The target was a DUF6265 domain-containing protein from Pseudomonadota.

Target sequence: MRRTLLTLGLLTAAGVSAAPPAASDLAPLAWLAGCWARDGADAGSGEQWSTPAGGTMFGIGRTVKGGRTVGFEFMQLRRQDDGALAFIAWPGGQDRTAFRAIRISAEEARFENLDNDFPQRVIYRRDGDTRLLARIEGAIGDPGKAVDFPMTRVACDTAPLPR

Starting minibinder sequence: QKKKKISFRFFYPVLEKYIDDESFLEALFKSLYKSNGGDAERVVSNIRQRLKFALDDDLKEQVEKKFERLKEKIKRKQ

This is the structural model for those sequences.
């Protein structure tokens, strides 16, 4: 059922760009905030996401093997200049790439860039409050290629408050 | 019409999962080759540049060797 309409009855423009789009666009993604350990991977592998603020969420991905970081990525969830919500990936040593949102629900966020050879989709799906499945898919010549990143919520590290 | 961009999103996990899938690696190489204006040396150079951030020496070595072989294979066809 929709409901957004009731809130917007106060004079909303019909266009989505007139609503408070940063907050409403990211509210279904707020569950992603926090720290996630990649299941079955070396300690330190996973993702960390900020809470929504200023129309953005920032993420950091890390892959650890043998006690060493072997890959990292800076990520954003935000509106692009044309108003579309996007997942922006900026992996270490590479140019950033945007994947536009194609489906956002309470349990799944799905982003796509058909101009890439691989991946063409980035998917985040929650399983309750403590598990997530991140997935990239869409293959060079083979749509069946995919990599899954199942993760479990963990406490984030915090620095001690200054005395 | 815009040429398709090649992306290494999630580069290390993809290569780790598919390092032994020769048909996938060849398809990836050919896509990079096309996107680099048919310059196989540039493809290998770009892969090495991205691997500078990898600390997994075994995966790095395997990728470099396989891409060098693919470079030589495509050059023999030219």
């Amino acid at each position: 059922m929709r409901r957004t309409l009731l809130t917007l009855g106060l004079l909303t423009a019909a266009g989505v760009s007139a609503a408070p789009p940063a907050a409403s666009d990211l509210a279904p993604l707020a569950w992603l905030a926090g720290c996630w350990a990649r299941d079955g991977a070396d300690a330190g592998s996973g993702e960390q996401w900020s809470t929504p603020a200023g129309g953005t969420m920032f993420g950091i991905g890390r892959t650890v093997k043998g006690g060493r970081t072997v890959g990292f990525e800076f990520m954003q969830l935000r509106r692009q200049d044309d108003g579309a919500l996007a997942f922006i990936a900026w992996p270490g040593g590479q140019d950033r790439t945007a994947f536009r949102a194609i489906r956002i629900s309470a349990e799944e966020a799905r982003f796509e860039n058909l101009d890439n050879d691989f991946p063409q989709r980035v998917i985040y799906r929650r399983d309750g409050d403590t598990r997530l499945l991140a997935r990239i898919e869409g293959a060079i010549g083979d749509p069946g290629k995919a990599v899954d990143f199942p993760m479990t919520r963990v406490a984030c590290d915090t620095a001690p408050l200054p005395r | 019409q815009k040429k398709k961009k090649i992306s290494f999103r999630f580069f290390y996990p993809v290569l780790e999962k598919y390092i032994d899938d020769e048909s996938f690696l060849e398809a990836l190489f050919k896509s990079l080759y096309k996107s680099n204006g048919g310059d196989a040396e540039r493809v290998v150079s770009n892969i090495r540049q991205r691997l500078k951030f990898a600390l997994d020496d075994d995966l790095k070595e395997q990728v470099e060797k396989k891409f060098e072989r693919l470079k030589e294979k495509i050059k023999r066809k030219q």

All structures and binding outcomes below were predicted by computation, and none was measured.

## Design 1: F8M and F10N

Two loop phenylalanines of the binder were replaced. F8 had rested against target Q94 and hydrogen-bonded to it through its backbone, while F10 had touched target F149.

The design ranked about level with its parent, the starting binder, and was not kept. M8 lay against target P91 and Q94, and N10 against P119 and I136. Several hydrogen bonds and contacts with target Q94 and D117 disappeared, so gains and losses may have cancelled.

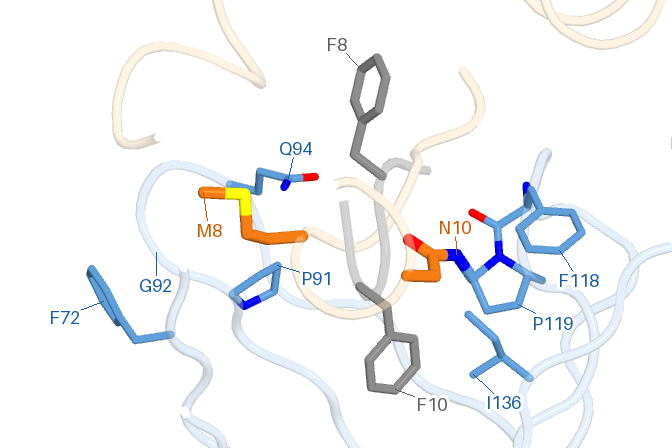
F8M and F10N near target P91, Q94, P119 and I136, with old side chains in gray, new ones in orange and target residues in blue. Dashes in these pictures mark polar contacts in a single prediction; the text follows the consensus of the predictions, so the two can differ.

## Design 2: R50M

In the binder's third helix, R50 had both touched target Q94 and formed a hydrogen bond with it.

Methionine here was predicted to destabilize the complex, and the parent stood. The variant could not be placed reliably on the target. Methionine cannot donate arginine's hydrogen bond, which may have mattered in this parent.

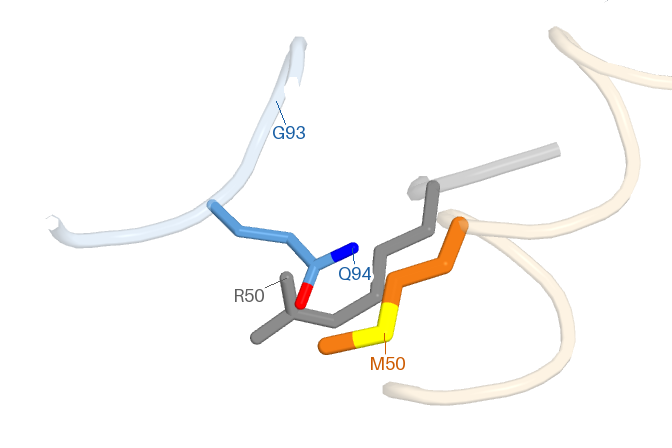
R50M near target G93 and Q94, with the variant overlaid on the parent's pose.

## Design 3: F8M and F53L

The swap at binder F8, the neighbor of target Q94, was now paired with one in the third helix, where F53 had lain against target G92 and G93.

Predicted binding was essentially unchanged, and neither swap was retained. Glycines leave backbone exposed for a flat ring to cover, but the modelled arrangement was too uncertain to show whether leucine could do the same job.

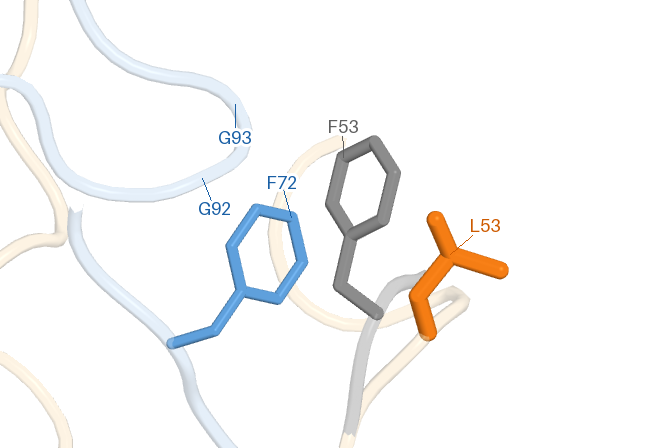
F53L near target F72, G92 and G93, with the variant overlaid on the parent's pose.

## Design 4: Y18N

Y18, in the binder's first helix, had leaned on target K145 and hydrogen-bonded to the backbone of A146.

The swap brought neither a predicted gain nor a loss and was set aside. N18 only grazed target V147. Binder K17 moved its hydrogen bond from the backbone of target A146 to that of D148, and binder D56 gained a salt bridge with target K65. These adjustments may have offset the missing ring and the weakened contact with target D117.

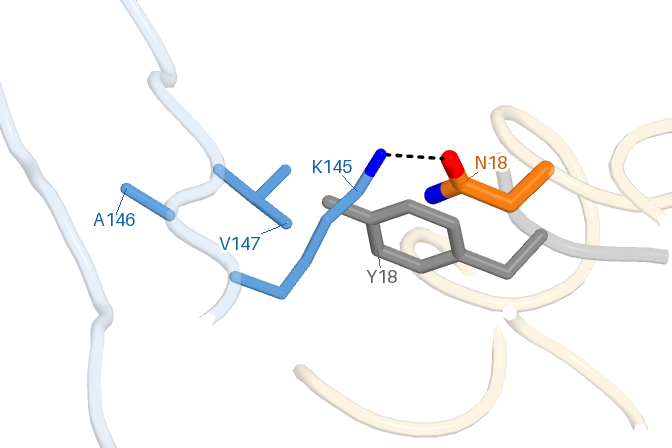
Y18N beside target K145, A146 and V147.

## Design 5: R9K and Y18N

The swap of binder Y18, beside target K145 and A146, was combined with one at R9, a loop residue that had only brushed target E73 and I136.

This design ranked alongside the parent, which remained in place. K9 formed salt bridges with target E47 and E73, hydrogen-bonded to Y124 and lay against F87, V122 and I136, while N18 made little contact. Lysine's hydrocarbon stem and charged tip appeared to suit this mixed surface, yet the pair gave no predicted advantage.

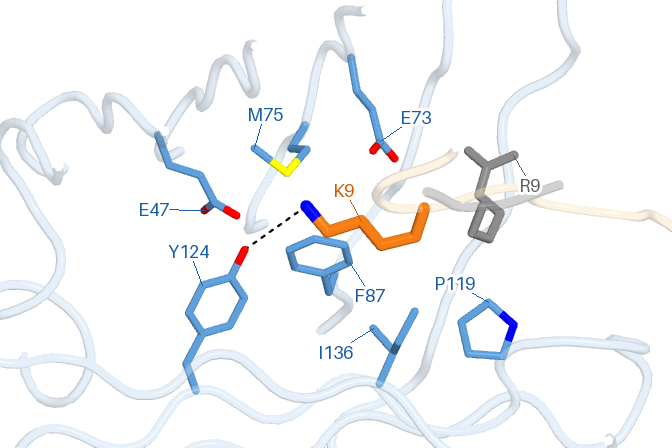
R9K among target E47, E73, F87, Y124 and I136.

## Design 6: Y12R and E16I

Both swaps fell in the binder's first helix. Y12 had covered target V70, and E16 had formed a salt bridge with target K65.

The result was a predicted loss, and both were discarded. No dependable binding geometry emerged. Removing a negative charge and adding a positive one near target K65 was plausibly unfavorable, although the effects of the two swaps could not be separated.

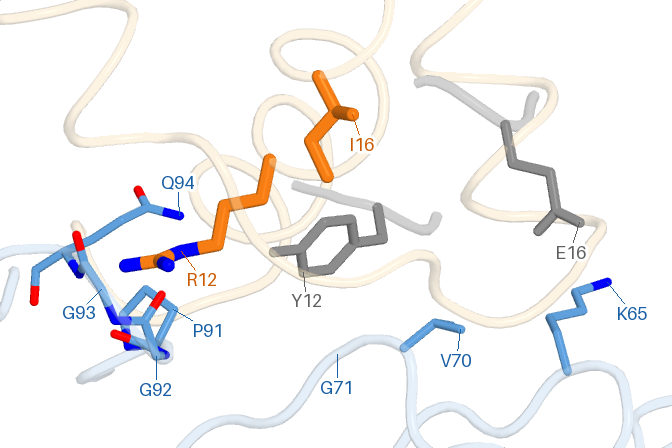
Y12R and E16I near target K65 and V70, with the variant overlaid on the parent's pose.

## Design 7: R9K

Binder R9, with its marginal contact to target E73 and I136, was changed to lysine alone.

The ranking hardly moved, so the starting binder remained the parent. K9 again paired with target E47 and E73, and it touched M75, F87 and V122. However, binder K5 lost its backbone hydrogen bond with target D117, and binder F8 no longer packed against target Q94. The new salt bridges may have come at the expense of the surrounding loop.

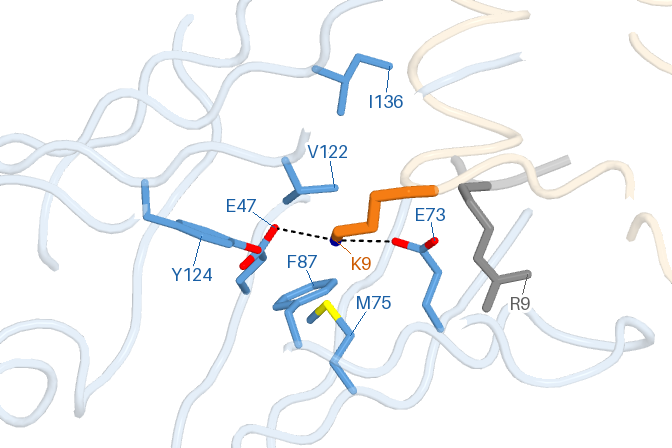
R9K among target E47, E73, M75, F87 and V122.

## Design 8: R9W and L55N

Tryptophan replaced binder R9, which had grazed target E73 and I136. Asparagine replaced L55, a binder loop residue that had rested on target R68 and T69.

Together they were predicted to stabilize the complex, and this design became the parent. W9 made only glancing contact with target P91 and Q94, whereas N55 hydrogen-bonded to target R68 and the backbone of T69. An amide can bond to a strand's polar groups as leucine cannot, making L55N a plausible contributor, but it was never tested alone.

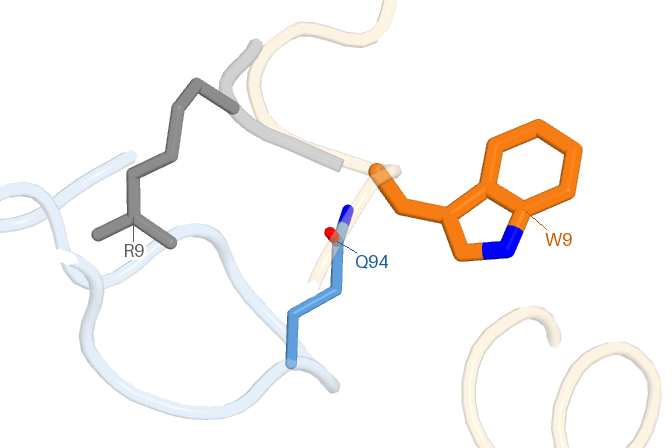
R9W near target Q94, with the old binder overlaid on the new pose.

## Design 9: Y12M and Y18W

In the new parent's first helix, Y12 had touched target T63 and V70. Binder Y18 still met target K145 and hydrogen-bonded to the backbone of A146.

Replacing both tyrosines was predicted to diminish binding, and the parent was retained. M12 touched only target V70, while W18 lay against K145 and V147 without the hydrogen bond. Binder K17 and N55 also lost hydrogen bonds, to target A146 and R68 respectively. Since Y18N had been tolerated earlier, losing Y18's bond seemed an insufficient explanation. Tryptophan's bulk or the missing ring at position 12 may have contributed.

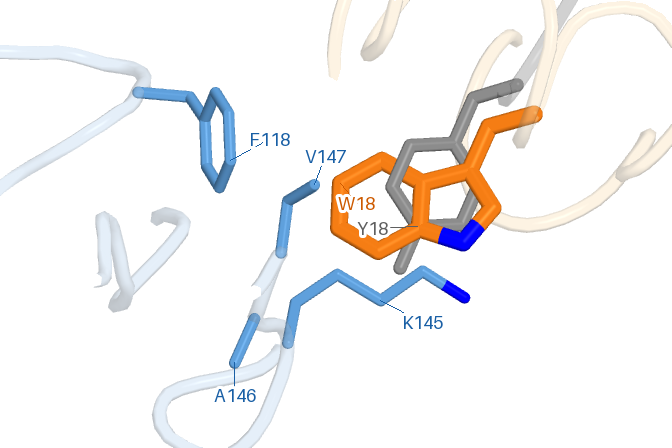
Y18W near target K145, A146 and V147.

## Design 10: F10I and S35N

Binder F10 had been resting on target I136 in this parent, and S35, in the binder's second helix, had scarcely reached target D117.

The pair left predicted binding about where it was and was not adopted. I10 found no consistent partner, while N35 hydrogen-bonded to target D117. The longer polar side chain may have made up for the lost nonpolar contact.

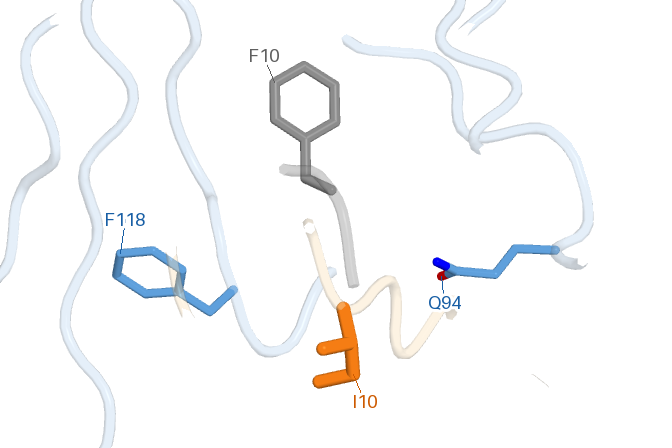
F10I with target Q94 and F118, with the old binder overlaid on the new pose.

## Design 11: L32F and R50M

L32, in the binder's second helix, had made only faint contact with target D117. Binder R50 still touched target Q94, but no longer hydrogen-bonded to it.

This combination ranked higher and became the parent. F32 reached target D117, and M50 preserved the contact with Q94. The larger ring may have filled a gap. Unlike in design 2, R50 had no hydrogen bond to surrender, which could explain why methionine was now acceptable. Neither swap could be credited separately.

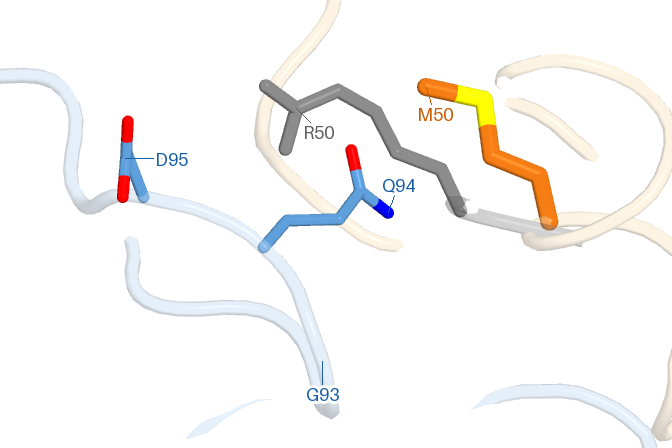
R50M beside target G93, Q94 and D95.

## Design 12: W9R

Binder W9 had by now settled against target E73 and P91. This swap restored the original arginine.

It was predicted to destabilize the complex, so the parent kept W9. R9 formed salt bridges with target E47 and E73 and touched G61 and M75. Meanwhile, the binder's second helix lost the contacts of L28 with target I140, and of F32 and S35 with target D117. Accommodating arginine in this position may have drawn that helix away.

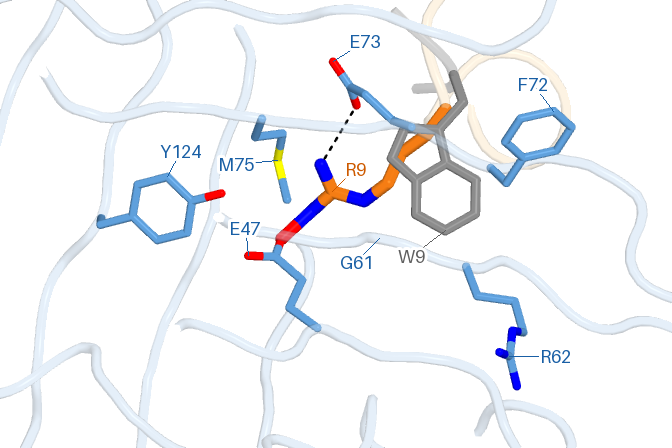
W9R near target E47, G61, E73 and M75.

## Design 13: W9R and F10N

Binder W9, against target E73 and P91, was again replaced. So was its neighbor F10, which had touched target I136 and F149.

The predicted gain was large, and both swaps passed into the new parent. R9 formed a salt bridge with target E73 and lay among F87, P91, F99, P119 and V122, while N10 kept contact with F149.

Only F10N distinguished this design from design 12, so asparagine made the difference when arginine was present. The smaller neighbor may have let arginine bury its stem among nonpolar residues while still pairing its charge. F10N had brought no gain alongside F8M in design 1, suggesting that the other accumulated swaps also mattered.

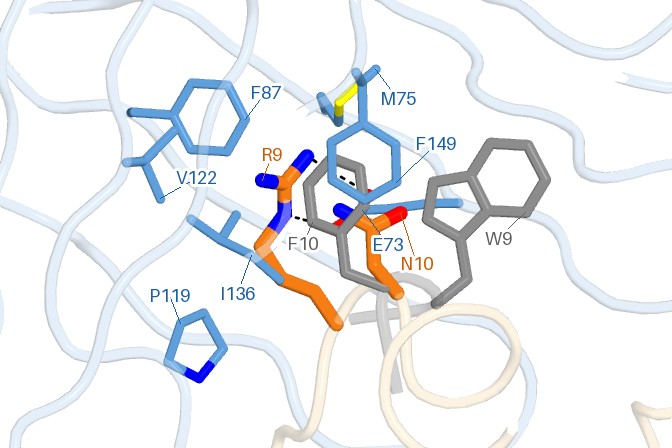
W9R and F10N among target E73, F87, P119, V122 and F149.

## Design 14: S7A and A27V

In the binder's loop, S7 had hydrogen-bonded to the backbone of target D95 and, through its own backbone, to target N116. A27, in the binder's second helix, had lightly touched target I140 and G141.

The design ranked far lower and was dropped. The binder shifted on the target, with A7 just brushing target P91 and V27 just brushing I140. Binder residues 8, 9 and 10 lost their contacts with target Q94, F87 and F149, respectively, despite new contacts to T63. Removing serine's hydroxyl may have unfastened the loop, though a contribution from the bulkier valine could not be excluded.

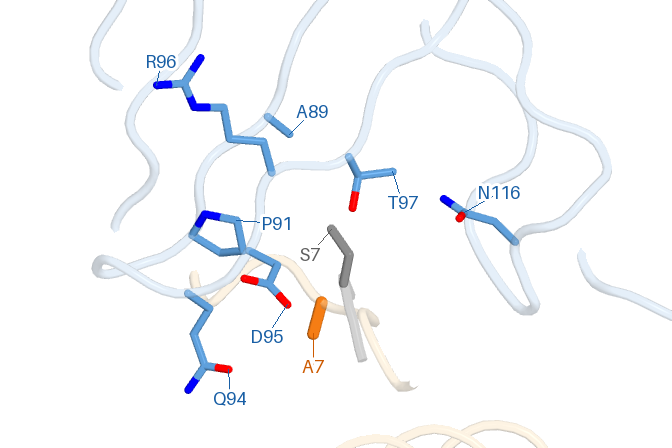
S7A near target P91, D95 and N116.

## Design 15: F8M

Binder F8 had been lying against target F118, with its backbone hydrogen-bonded to target Q94.

Methionine was predicted to boost binding and was kept. M8 preserved both interactions, while binder R9 lost contact with target P91, so the contacts did not explain the gain. A flexible side chain may have fitted the remodelled loop better, since F8M had given no gain when paired with other swaps in designs 1 and 3.

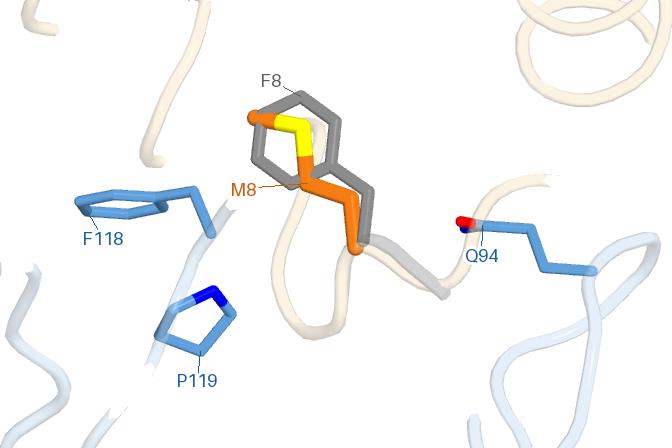
F8M beside target Q94, F118 and P119.

## The resulting binder

Design 15 was the best overall, ranking far above the start with a confidently predicted interface. It carried F8M, F10N, L32F, R50M and L55N, with position 9 back at arginine.

Final sequence: QKKKKISMRNFYPVLEKYIDDESFLEALFKSFYKSNGGDAERVVSNIRQMLKFANDDDLKEQVEKKFERLKEKIKRKQ

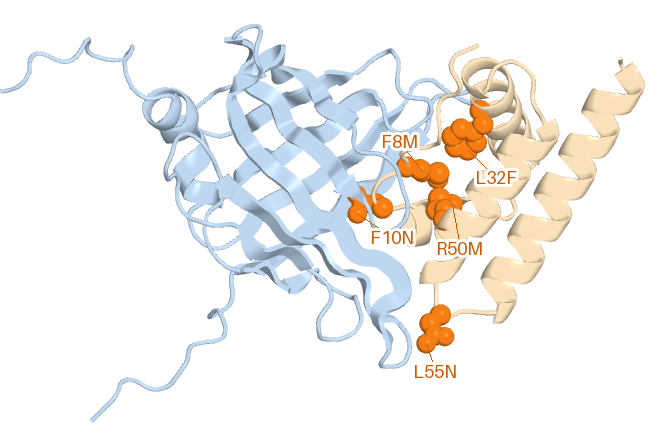
The final complex, with the target in pale blue, the binder in pale orange and side chains that differ from the start as orange spheres.

## What the predictions favored

The predictions favored a closely fitted loop at binder positions 5 to 10, hydrogen-bonded to target Q94, D95 and N116. Its preferred side chains were a small hydroxyl at 7, a flexible nonpolar chain at 8 against target F118, and arginine at 9 spanning the nonpolar patch around target F87 and the charge of E73. That arginine was favored with a compact asparagine at 10.

In the binder's first helix, the best model retained an aromatic at 12 over target V70 and an acid at 16 facing target K65, while position 18 tolerated asparagine in the starting binder. The second helix placed F24 on target F118 and I140, and surrounded target D117 with the hydroxyls of S31 and S35 and the ring of F32. Farther along, binder M50 met target Q94, binder F53 covered target G92 and G93, and a polar N55 sat against target R68. Many of these residues were never varied alone.

The predictions argued against S7A with A27V, against the paired replacements of Y12 with E16 or Y18, and against removing R50 while it supplied a hydrogen bond. They also gave no reward to salt bridges at position 9 that came at the cost of contacts elsewhere.